Antibody Fv designs against a halobacterial plasmid stabilization protein

A phenylalanine on a surface loop, next to a glutamate, is the most distinctive residue of this site on the plasmid stabilization protein from Halobacteria. The loops around it mix hydrophobic, small polar and acidic side chains.

Target sequence: MSQVSRRAYLSRSVLAVVGFVGLSGCSGAPEANSGTTETDGETPTATVSVGPDGEFVFTPGTDEPLTITAGTEVTFVWESDNHNIVVGNQPEGANWEGTPGDESELYDEGYTYEHTFDVPGEYHYWCEPHKSVGMIADIVVEA

Starting Fv: VH: QVQLQESGPGLVKPSETLSLTCAVSGHSISKRSHLGWIRQPPGRGLEWIGSIFELGLTHTNPSLKSRATISVDTSKNQFSLKLNSVTAADTAVYYCARHSEGDLALEYWGQGTLVTVSS VL: DIQLTQSPSFLSASVGDRVTIICRASQGISNLLAWYQQKPGKAPKLLIYAASKLQSGVPSRFSGSGSGTEFTLTISSLQPEDFATYYCQQYFDLPWTFGQGTKVEIK

All structures and effects described here come from computation, not from experiment. Numbering is sequential along each chain and follows no antibody scheme. Binder residues are marked heavy or light, and all others belong to the target. The parent is the best design so far.

At the start, heavy His34 and Leu104 rest against target Phe56, while heavy Phe53, Leu57 and Leu104 surround target Val133. Heavy Arg32 forms salt bridges with target Glu55 and Asp63, and light Phe92 lies against target Ser104 and Pro129.

The first mutant, heavy E54V/H59N/G102N with light F92L, is predicted to underperform the parent. Heavy Gly102 in CDR-H3 makes a backbone hydrogen bond with target Gly54, whereas the asparagine only brushes that loop. Heavy Asn59 and light Leu92 keep their predecessors' contacts, and heavy Val54 makes no lasting ones. The pose shifts, bringing light Asp93 near the like-charged target Glu128 and breaking the hydrogen bond from light Asn31 to target Asn82. The repulsion and the lost bonds may all contribute.

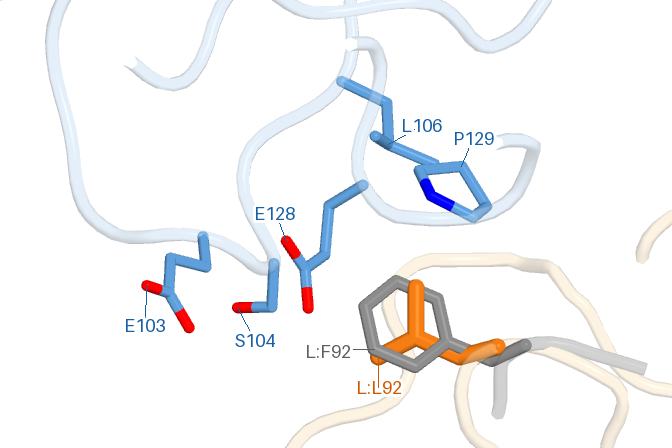
Light F92L, with the old side chain in gray, the new one in orange, and target Glu103, Ser104, Leu106, Glu128 and Pro129 in blue. Here and below, any dashes link polar atoms that lie close in one sampled model; some don't hold up in repeat predictions, and the text doesn't count them.

With heavy F53I/G102K/L104V and light L94D, predicted affinity falls sharply. Heavy Ile53 still meets target Val133, but the shorter heavy Val104 does not, and heavy Leu57 loses it as the pose moves. Heavy Lys102 lacks the glycine's backbone bond, and light Asp94 hardly reaches target Ser132, where the leucine packed. Thinner hydrophobic cover over Val133 is a plausible cause.

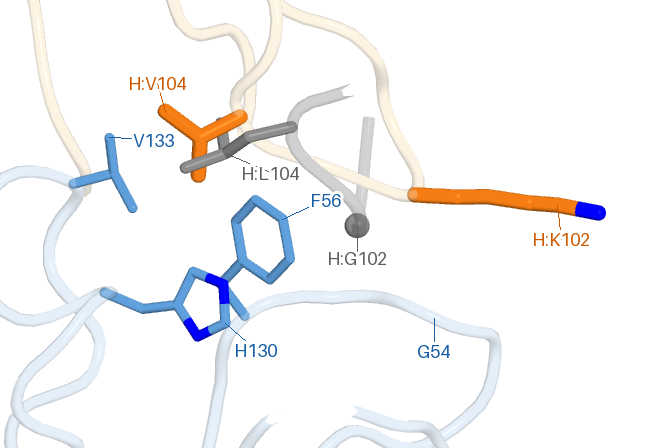
Heavy G102K/L104V beside target Gly54, Phe56, His130 and Val133.

With heavy D103N and light L94F, the modelled complex seems much more loosely bound. Heavy residue 103 gives up only a glancing contact with target Asn82, while light Phe94 keeps target Ser132 and adds Val133. The pose shifts, but the contacts do not explain so large a loss.

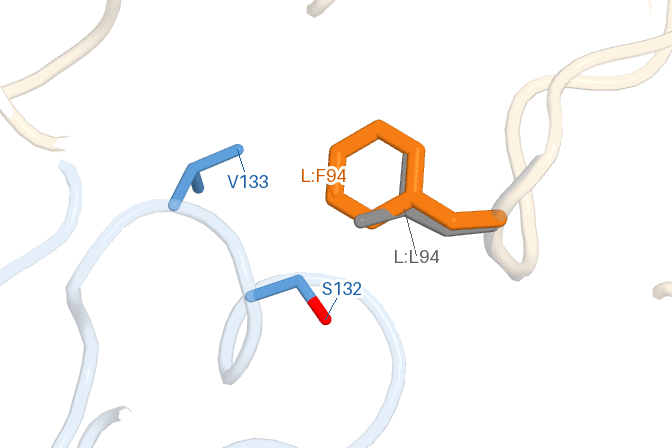
Light L94F near target Ser132 and Val133, with the old binder laid onto the new pose.

With heavy E54L and light F92Y/L94F in place, the binder is predicted to fall far short of the parent. Light Tyr92 holds neither of the phenylalanine's contacts with target Ser104 and Pro129, and light Ser30 comes off target Leu106. Heavy Leu54 stays marginal, and light Phe94 still meets target Ser132. The added hydroxyl may fit poorly, though the other changes could also have moved the pose.

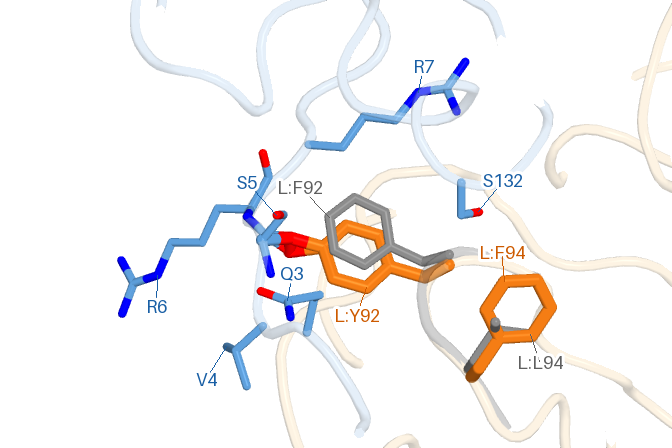
Light F92Y/L94F with target Gln3 to Arg7 and Ser132, the old binder overlaid on the new pose.

The heavy H59L/E101G plus light L94F mutant brings no predicted gain or loss, so the parent stays. Heavy Leu59 packs against target Ser132 but cannot make the histidine's hydrogen bond to its backbone. Heavy residue 101 remains peripheral. In the shifted pose, heavy Leu104 leaves target Val133 and heavy Glu54 approaches target Glu55. Nothing in the contacts shows what offsets these apparent costs, but light Phe94 is evidently tolerable in some settings.

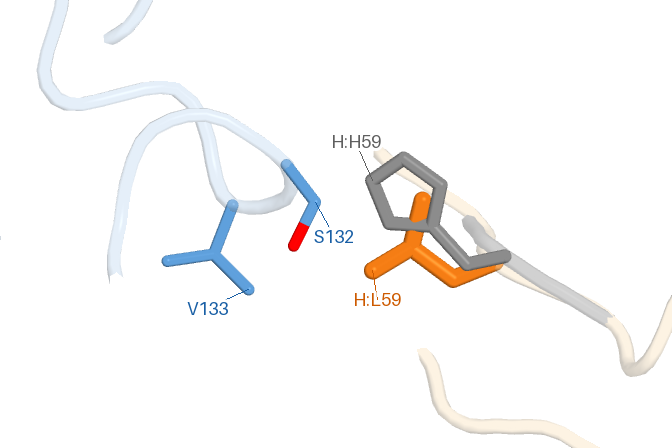
Heavy H59L by target Ser132 and Val133, with the old binder overlaid on the new pose.

Assessed next is heavy E54V/L57Y/H59N, which is predicted to outperform the parent and replaces it. In CDR-H2, heavy Tyr57 spans target Val133 and Gly134, where leucine reached only the valine. Glycine leaves its backbone exposed, which may suit a flat ring. Heavy Asn59 keeps the hydrogen bond to target Ser132, and heavy Val54 removes a negative charge near an acidic surface. Those two changes also appear in the unsuccessful first mutant, which points toward the tyrosine without isolating it.

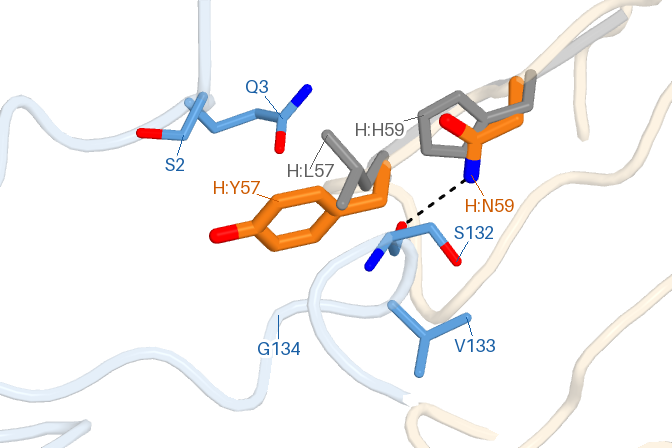
Heavy L57Y/H59N with target Ser132, Val133 and Gly134.

With heavy L55K/G102N, computed affinity rises, and both changes are carried forward. Heavy Leu55 has no steady partner, but the lysine forms a salt bridge with target Asp63. Heavy Gly102 has already lost its backbone bond in this parent, so asparagine merely exchanges one faint contact for another. The new charge pair is the likelier source of the gain.

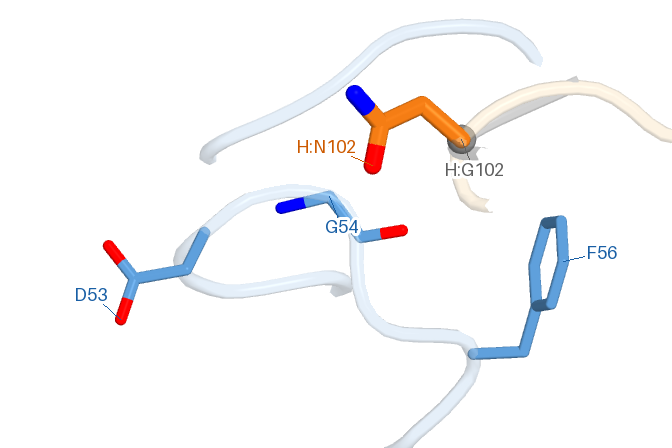
Heavy G102N beside target Asp53, Gly54 and Phe56.

With heavy H34S/E101Y and light N31H/F92L, the predicted complex seems far more loosely bound. Heavy His34 in CDR-H1 touches both target Phe56 and Val133, whereas the small serine only grazes Phe56. Light Leu92 keeps target Pro129 but loses Ser104. The pose also shifts, costing heavy Arg32 a hydrogen bond to the target Asp53 backbone and light Ser30 its contact with target Leu106. Light His31 preserves the bond to target Asn82. New packing by heavy Tyr101 on target Gly54 and light Trp96 on target Val133 apparently cannot compensate.

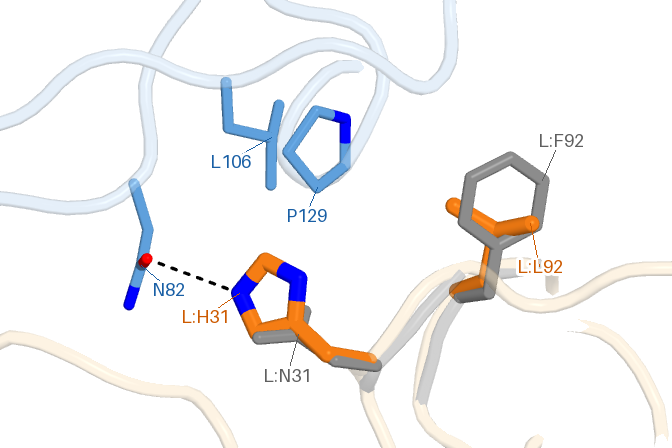
Light N31H/F92L with target Asn82, Leu106 and Pro129, the old binder laid onto the new pose.

With heavy Y57S and light F92L/W96Y in place, the binder appears in the prediction to trail the parent by a wide margin. Heavy Ser57 reaches neither target Val133 nor Gly134. Heavy His34 leaves target Phe56, heavy Arg32 and Asn59 lose their bonds to the target backbone, and light Asp93 again nears target Glu128. Light Leu92 adds target Leu106 and light Tyr96 bonds to target Ser132, but the heavy-chain losses probably outweigh these gains.

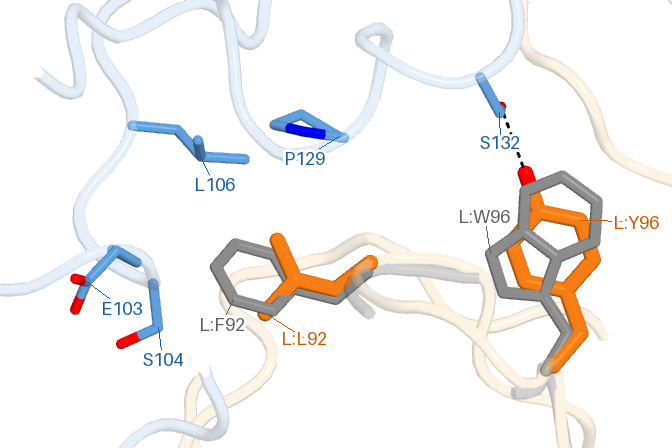
Light F92L/W96Y with target Ser104, Leu106, Pro129 and Ser132, the old binder overlaid on the new pose.

The heavy A105K plus light K53H/L94V/W96Y mutant is a keeper, predicted to bind better, and becomes the parent. The contacts say little about why. Heavy Lys105 has no steady partner, light His53 gives up a salt bridge with target Asp81, and heavy Leu104 leaves target Val133. Light Val94 and Tyr96 meet target Ser132 much as their predecessors do. Light Phe92 gains target Leu106, so smaller neighbours may let CDR-L3 settle more closely.

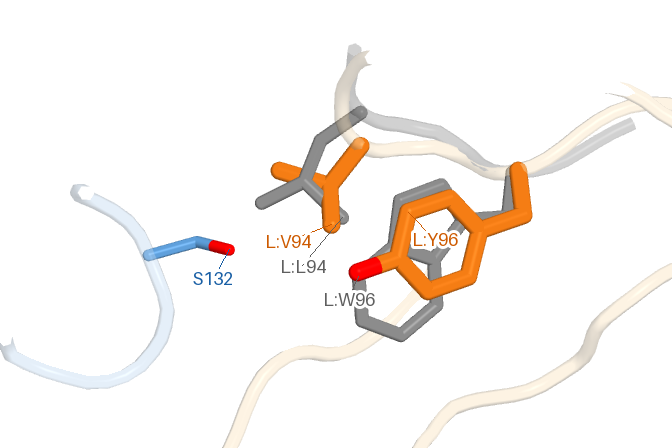
Light L94V/W96Y beside target Ser132.

Assessed together, heavy K55T and light Y96H are predicted to underperform the parent. Threonine, short and neutral, loses the salt bridge to target Asp63, and light His96 loses a faint contact with target Ser132. Heavy His34 also parts from target Phe56, and light Asn31 from target Asn82, although heavy Tyr57, Asn102 and Leu104 gain some packing. The result fits a useful role for the lysine.

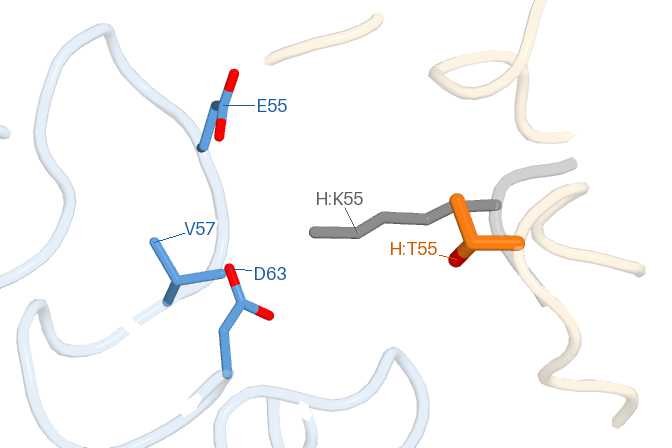
Heavy K55T with target Glu55, Val57 and Asp63.

With heavy Y57S/N102R and light F92L, expected affinity falls steeply. Heavy Ser57 and Arg102 bond to the backbones of target Ser132 and Asp53 respectively, but heavy Arg32 loses its own bond to the latter. The tyrosine's cover of target Val133 and Gly134 is gone, and heavy His34 leaves target Phe56. Where light Phe92 spans target Ser104, Leu106, Glu128 and Pro129, leucine holds only the proline. New hydrogen bonds seem a poor trade for two rings.

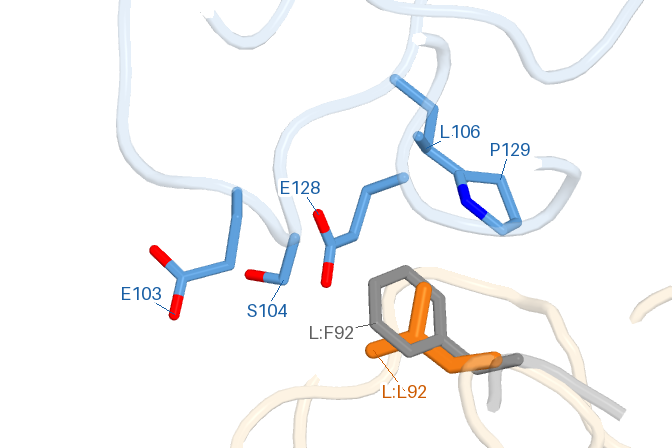
Light F92L among target Glu103, Ser104, Leu106, Glu128 and Pro129.

With heavy Y57F and light I29L/F92L, the computed complex seems much more loosely bound. Heavy Phe57 retains the tyrosine's packing, and light residue 29 stays out of contact. Light Leu92, however, only skims its patch, while heavy His34 loses target Phe56 and light Asn31 loses target Asn82. Heavy Phe53 picks up target Phe56. Suspicion falls mainly on light F92L, though the missing hydroxyl or an altered CDR-L1 could matter too.

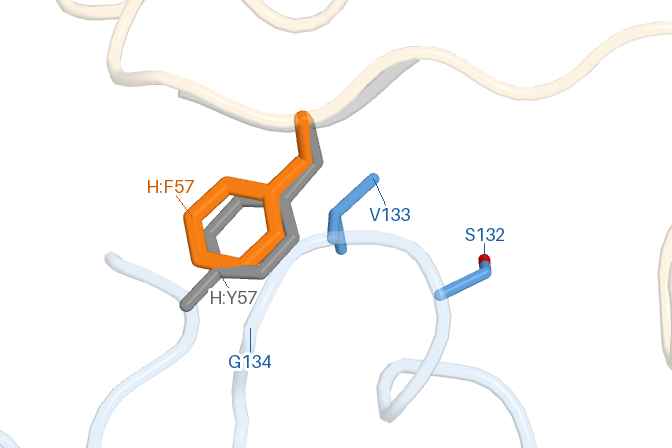
Heavy Y57F by target Ser132, Val133 and Gly134, with the old binder laid onto the new pose.

With heavy K55P/N59H and light F92W/V94L in place, the modelled binder appears to underperform the parent. Light Trp92 covers the phenylalanine's whole patch plus target Glu103, and heavy His59 and light Leu94 keep their contacts with target Ser132. Heavy Leu104 replaces heavy His34 against target Val133, and light Ser30 gains a hydrogen bond as light Asn31 loses one. Heavy Pro55 cannot pair with target Asp63, which may outweigh the broader packing.

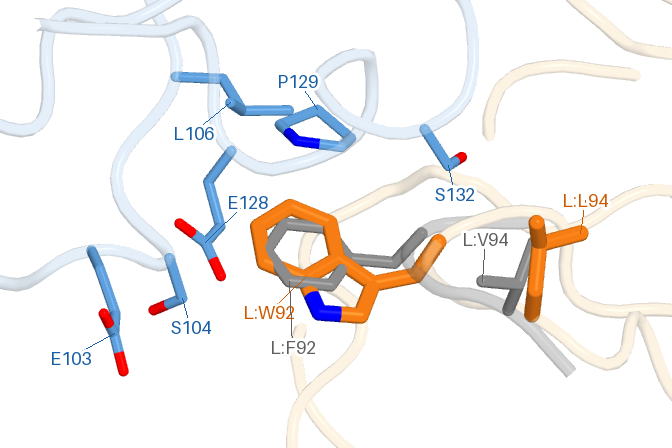
Light F92W/V94L with target Glu103, Ser104, Leu106, Glu128, Pro129 and Ser132.

The best design overall carries heavy E54V/L55K/L57Y/H59N/G102N/A105K and light K53H/L94V/W96Y. It is predicted to bind far better than the starting Fv, and its interface is modelled with confidence.

Final Fv: VH: QVQLQESGPGLVKPSETLSLTCAVSGHSISKRSHLGWIRQPPGRGLEWIGSIFVKGYTNTNPSLKSRATISVDTSKNQFSLKLNSVTAADTAVYYCARHSENDLKLEYWGQGTLVTVSS VL: DIQLTQSPSFLSASVGDRVTIICRASQGISNLLAWYQQKPGKAPKLLIYAASHLQSGVPSRFSGSGSGTEFTLTISSLQPEDFATYYCQQYFDVPYTFGQGTKVEIK

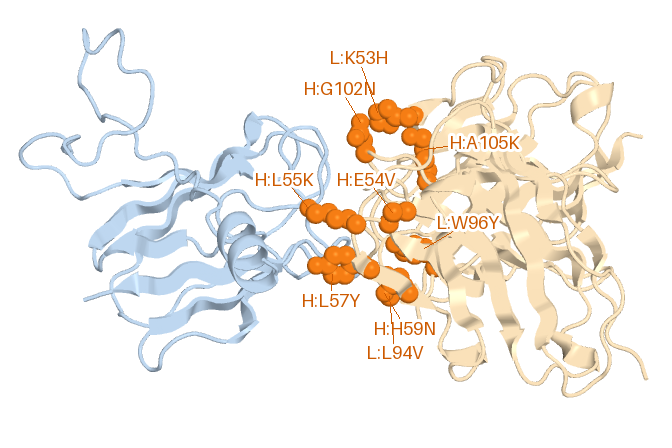
The final complex, with the target in pale blue, the binder in pale orange and side chains that differ from the start as orange spheres.

The predictions favor a binder that covers the target's hydrophobic loop residues with rings and places polar partners around them. Since every mutant combines changes, the role of each position is an inference. Target Phe56, Val133 and Gly134 are best served by bulky side chains, here heavy His34, Phe53, Tyr57 and Leu104. The patch around target Leu106 and Pro129 suits light Phe92, supported by light Ser30 and Leu32. Around these, the favored design has lysine at heavy 55 for target Asp63, hydrogen-bond donors at heavy 32 and 59 for the target Asp53 and Ser132 backbones, asparagine at light 31 for target Asn82, and a compact aliphatic residue at light 94.

The predictions argue against shrinking heavy 34, 57 or 104, removing the charge at heavy 55, or bringing an acidic side chain toward target Glu128. They also favor leaving light Phe92 alone, since every mutant that replaces it, whether with leucine, tyrosine or tryptophan, fares worse than its parent.